# Swapping residues in a minibinder against a bacterial nuclease

The target was a nuclease from Pseudomonadota, possibly a single domain of it.

Target sequence: MAPLIALAWVTLAVPCHAIDGDTIKCGTERIRLLGIDAPEMPGHCRRGRVCVEGDPYASKDALAAMLKGKVRIDRVGYDHYGRTLALVEAGGHNIACMALEEGIATYKAWYDNEGRIRQACKRSSARQ

Starting binder sequence: NVEEALKKIQEFIKENGLTYKTMKKKLDDMELQFFKRVANGKLSGYSAEDIEEFKEYLKKIIKQ

Backbone model:
């Protein structure tokens, strides 16, 4: 029996929308995209953090535009605020990789998970 | 290389008295999880440059 690698991902049956440039909400589930950091919405850059500069509304709108087609998610963990930490595909495209390619987010290794996003984006870039 | 970068960041952590408890107040959950991986040496899928960048990030965080 061949390994069912693609079946590790779960298709979401509920609609999703962008909260900001690196977080989406699907039904009641808040999902923080692995590997990327985007400009924070006003009042959301916690003290003591180095936050990405840029227009948070433009980043949010761009991420929202990437949420076309069927949404699939591979959950790898949860933070203490109850957000799911995950890889997300929409319409067959890894949206964190699209965000990096479009320049609306910055790669941060400490937000990745064992390099899963870096590796996924290498495949996407090579196929372009 | 990864082993050398790991030694350097672990040394930095020790020299500055950085612990899970003290860093819990300063790092978000994702950053704290990476901090724990550095402490445990569980860095599969990461490069020496990733580790060096995180060390520089910690320097900024502890400076205030």

Every structure, gain, loss and unchanged result described here was computed rather than measured.

## Variant 1: E31D

Binder E31, in helix 3, formed a salt bridge with target R49, lay against target W110 and Y111, and hydrogen-bonded to the latter. Shortening it to aspartate was predicted to be damaging, so the starting design remained the parent sequence.

D31 hydrogen-bonded to both aromatic residues but lost the salt bridge, probably for lack of reach. Binder D28 also lost its hydrogen bond to target Y111, and binder D28 and D29 came near the like charges of target E40 and D79.

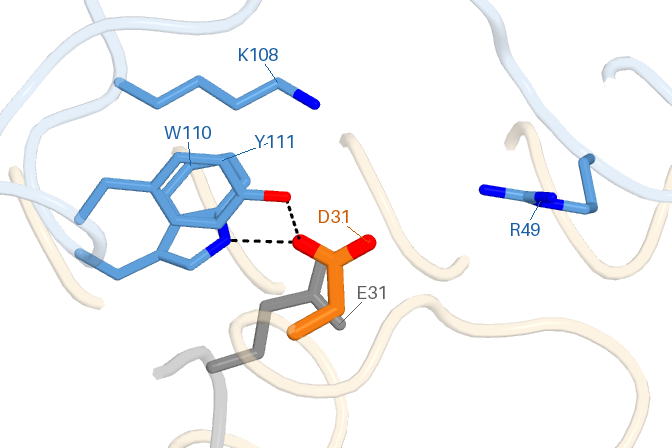
E31D beside target R49, K108, W110 and Y111, with the old side chain gray, the new one orange and target residues blue. Only one of the repeated predictions is pictured each time, with dashes for its possible hydrogen bonds; some don't hold up in repeat predictions, and the text doesn't count them.

## Variant 2: F34P

Proline replaced binder F34, a helix 3 residue that rested on target W110. The swap was predicted to be severely damaging and was dropped. No reliable binding arrangement emerged. Proline removed the aromatic ring and, lacking a backbone amide hydrogen, may also have disrupted the helix.

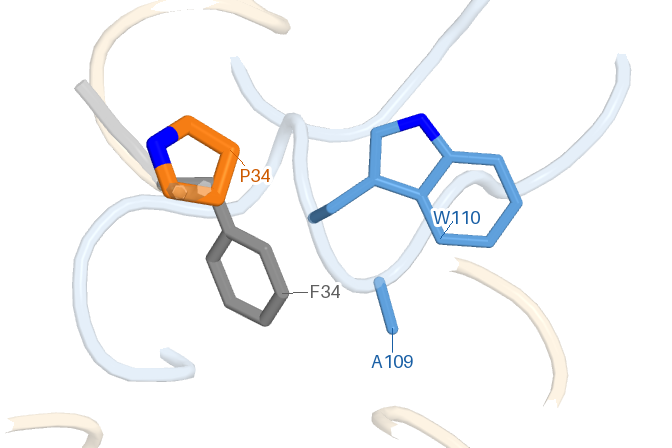
F34P with target A109 and W110.

## Variant 3: D29E/D50E/Y57K

Binder D29, in helix 3, hydrogen-bonded to the backbone of target H80. In helix 4, D50 touched target A109 and paired with target R118, while Y57 contacted target V50 and W110.

Together the swaps were predicted to be highly damaging, and none was kept. The complex could not be modelled with confidence, and no single swap could be blamed.

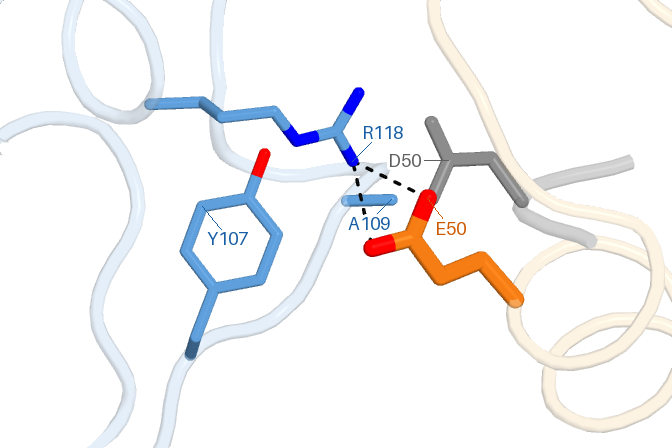
D50E with target Y107, A109 and R118.

## Variant 4: F34I

The binder's F34 ring, which lay against target W110, gave way to isoleucine. This was predicted to be strongly damaging, and the parent sequence stood. The binder had no dependable placement, suggesting that hydrophobicity alone was insufficient. Isoleucine branches close to the backbone and offers no flat face to a tryptophan.

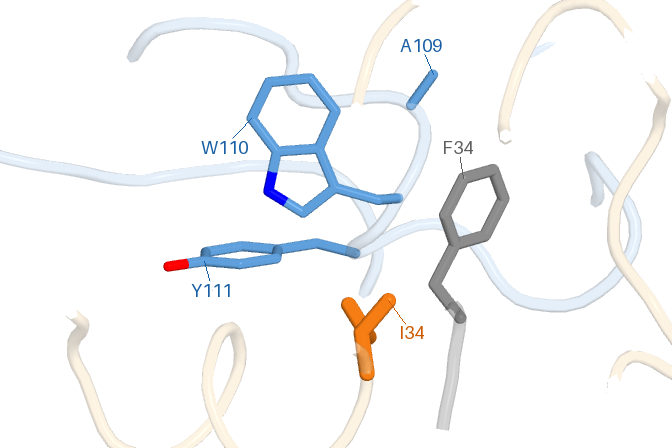
F34I near target A109, W110 and Y111.

## Variant 5: Y57H

In helix 4, binder Y57 leaned on target V50 and W110. Histidine was predicted to be advantageous here, and the variant became the parent sequence. H57 kept both partners. Its smaller ring may have fitted between them more comfortably, though the contacts did not reveal why it helped.

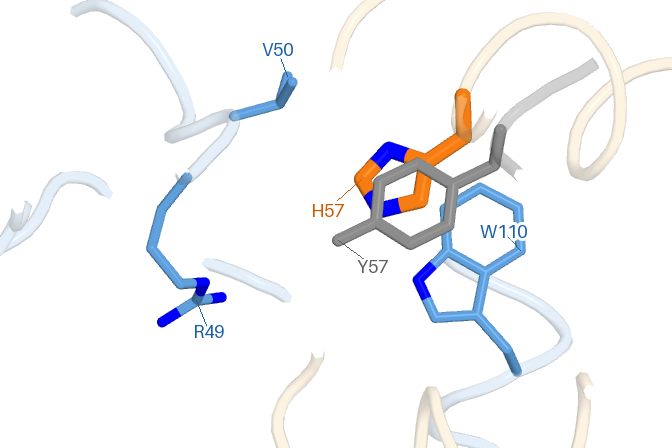
Y57H with target R49, V50 and W110.

## Variant 6: F54L

Binder F54, which met target W110 from helix 4, was changed to leucine. Predicted to be severely damaging, the swap was discarded. No trustworthy complex was obtained. Since leucine is both hydrophobic and well suited to helices, the missing ring was the likelier cause.

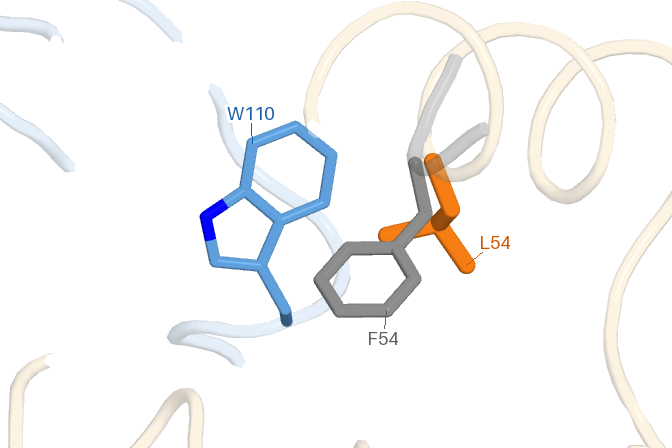
F54L overlaid on the parent's pose, beside target W110.

## Variant 7: F34E/E53D/F54Y

All three binder residues faced target W110, with F34 and F54 pressed against it and E53 only grazing it. The combination was predicted to be very damaging and was not carried forward.

The binder's position became uncertain. Placing a charge and a hydroxyl in a nonpolar contact was plausibly costly, but the swaps' effects could not be separated.

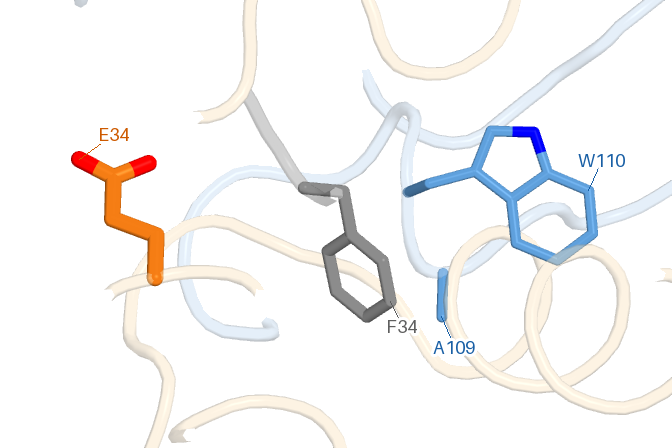
F34E overlaid on the parent's pose, with target A109 and W110.

## Variant 8: M30V

Binder M30, in helix 3, sat against target L85 and Y111. Valine was predicted to be tolerated, with essentially no change, so the parent sequence kept methionine.

V30 reached the same two residues, suggesting some freedom in side-chain size. Elsewhere, binder D29 gained a hydrogen bond to target H80, while binder R37 lost its salt bridge to target E114 and binder Q64 its hydrogen bond to the backbone of target G48.

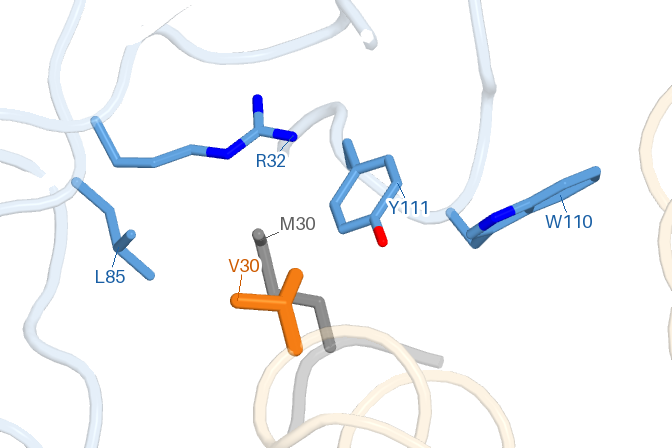
M30V among target R32, L85, W110 and Y111.

## Variant 9: F54E

Glutamate took the place of binder F54, next to target W110. The prediction was that this would be highly damaging, and F54 stayed. No convincing bound structure was found, probably because a carboxylate is costly to strip of water and cannot reproduce ring-to-ring packing.

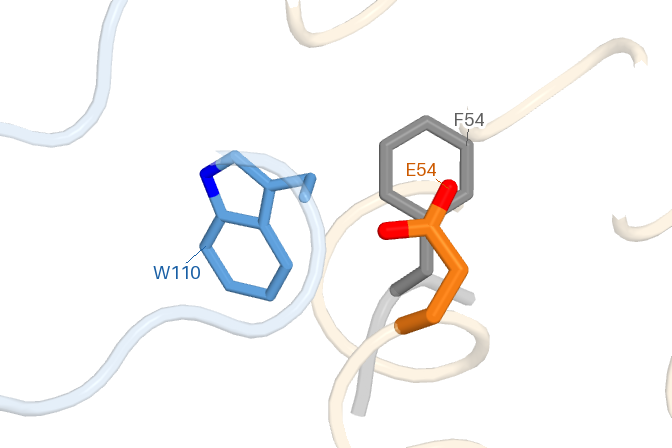
F54E beside target W110.

## Variant 10: E52K

Binder E52, in helix 4, had no persistent contact with the target. Reversing its charge was predicted to be advantageous, and K52 joined H57 in the parent sequence.

The lysine found no lasting partner either, and binder R37 lost its salt bridge to target E114, so the contacts did not explain the gain. One possibility was reduced repulsion within an acidic stretch of the binder.

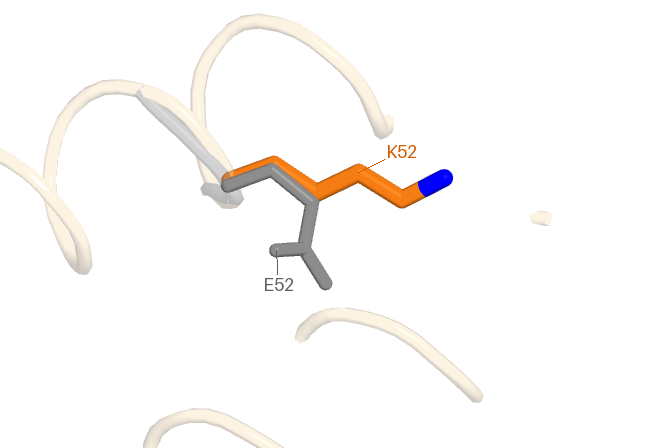
E52K, with no target residue near enough to draw.

## Variant 11: F34W

Binder F34, against target W110, was enlarged to tryptophan. The swap was predicted to be strongly damaging and was set aside. W34 still touched W110, and it added packing and a backbone hydrogen bond with target A109. These extra contacts did not account for the loss, but the larger ring may have strained the fit.

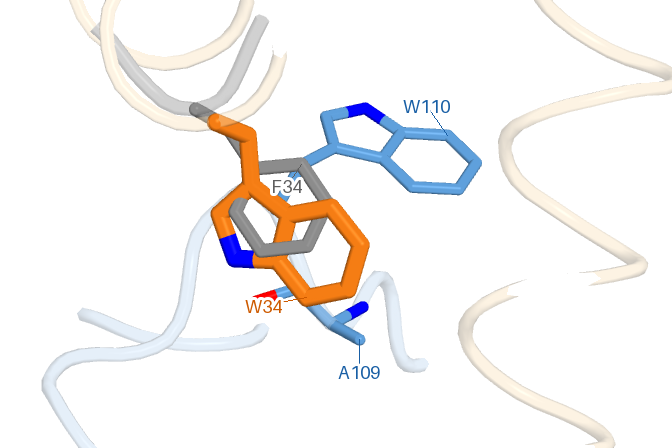
F34W with target A109 and W110.

## Variant 12: I61V

Binder I61, in helix 4, only brushed target G48 and V50. Trimming it to valine was predicted to be damaging, leaving the parent sequence unchanged. V61 settled against target V50, while binder K60 lost its contact there. That exchange may have been unfavorable, or valine may have supported the helix less well.

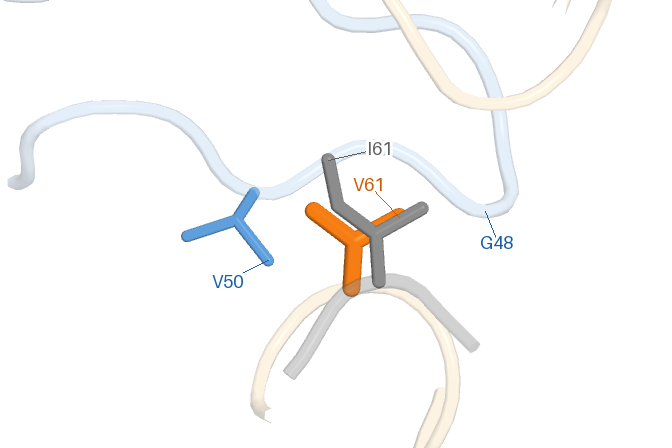
I61V near target G48 and V50.

## Variant 13: N1S/M30Q/E53A

The binder's terminal N1 had no stable target partner, M30 contacted target L85 and Y111, and E53 skimmed target W110. This set was predicted to be damaging and was not adopted. Each new residue had much the same contacts as its predecessor, leaving the cause unclear.

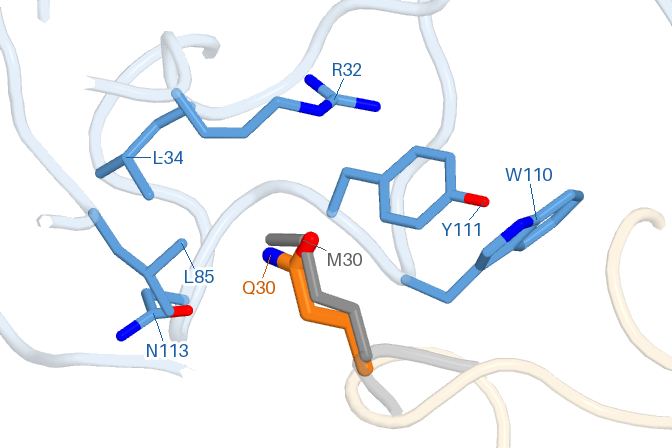
M30Q with target R32, L34, L85, W110, Y111 and N113.

## Variant 14: M30Q/R37K/S47T

Binder M30 lay against target L85 and Y111, whereas binder R37 in helix 3 and S47 in a loop made no consistent target contact. The three swaps were predicted to be advantageous, and all entered the parent sequence.

Q30 preserved the packing and added a hydrogen bond to the Y111 backbone. K37 and T47 lightly touched target E114 and R118, respectively. Glutamine's amide may have helped, but M30Q had also appeared in variant 13 without that bond, so credit belonged to the combination.

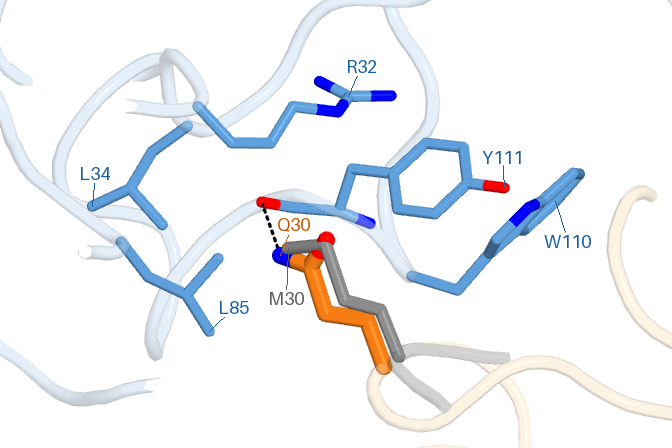
M30Q with target R32, L34, L85, W110 and Y111.

## Variant 15: F34L

Leucine replaced binder F34 at its contact with target W110. It was predicted to be damaging, though less drastically than the earlier swaps here, and F34 was retained.

L34 still met W110, and binder K37 gained a salt bridge to target E114. However, packing was lost between binder D28 and target R49, and between binder E31 and target Y111. Leucine seemed to mimic the size and shape of phenylalanine only partly.

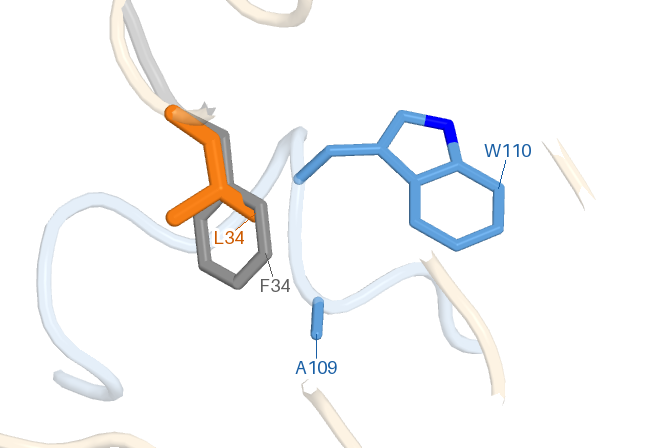
F34L beside target A109 and W110.

## Variant 16: E31R

Binder E31 paired with target R49 and rested on target W110 and Y111. The switch to arginine was predicted to be damaging and was rejected.

R31 kept the aromatic contacts and hydrogen-bonded to target Y111 and the backbone of target G48. But it put a positive charge beside R49, which lost its salt bridges to both binder positions 28 and 31. This probably outweighed the new contacts from binder I61 to target V50 and from binder Q64 to the R49 backbone.

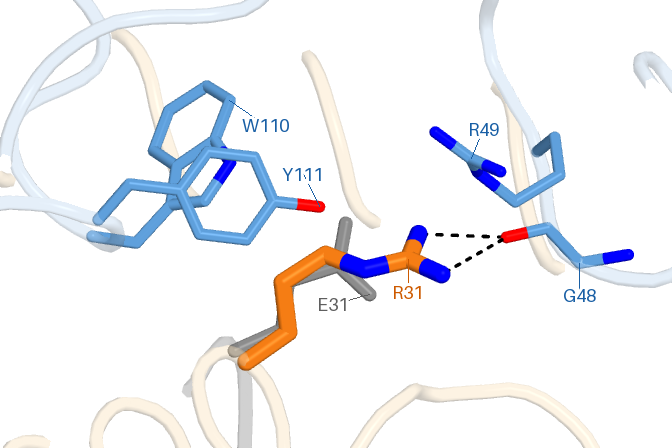
E31R with target G48, R49, W110 and Y111.

## The resulting design

Variant 14 was the best overall. It carried M30Q/R37K/S47T/E52K/Y57H and was predicted to be far better than the start, with a confidently modelled interface.

Final binder sequence: NVEEALKKIQEFIKENGLTYKTMKKKLDDQELQFFKKVANGKLSGYTAEDIKEFKEHLKKIIKQ

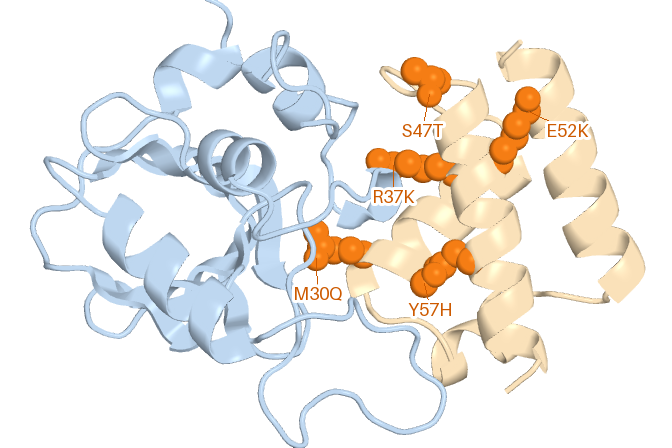
The whole final complex, with the target pale blue, the binder pale orange and side chains that differ from the start as orange spheres.

## What this target wants from a binder

The predictions favored a cluster of rings around target W110: phenylalanine at binder positions 34 and 54, and histidine over tyrosine at 57. They also favored glutamate at binder position 31, apparently for both its charge and its reach toward target R49.

Around this core, the best model paired binder D28 with target R49 and binder D50 with target R118. Binder D29 engaged target H80, and binder Y46 lay on target A109 and E114, though none of these four binder positions was tested alone. Position 30 accepted methionine or valine against target L85 and Y111, with glutamine favored in company with binder K37 and T47. Away from the interface, lysine was preferred to glutamate at 52.

The predictions argued against shortening binder I61, against shortening E31 or reversing its charge, and most strongly against replacing F34 or F54, even with another hydrophobic residue.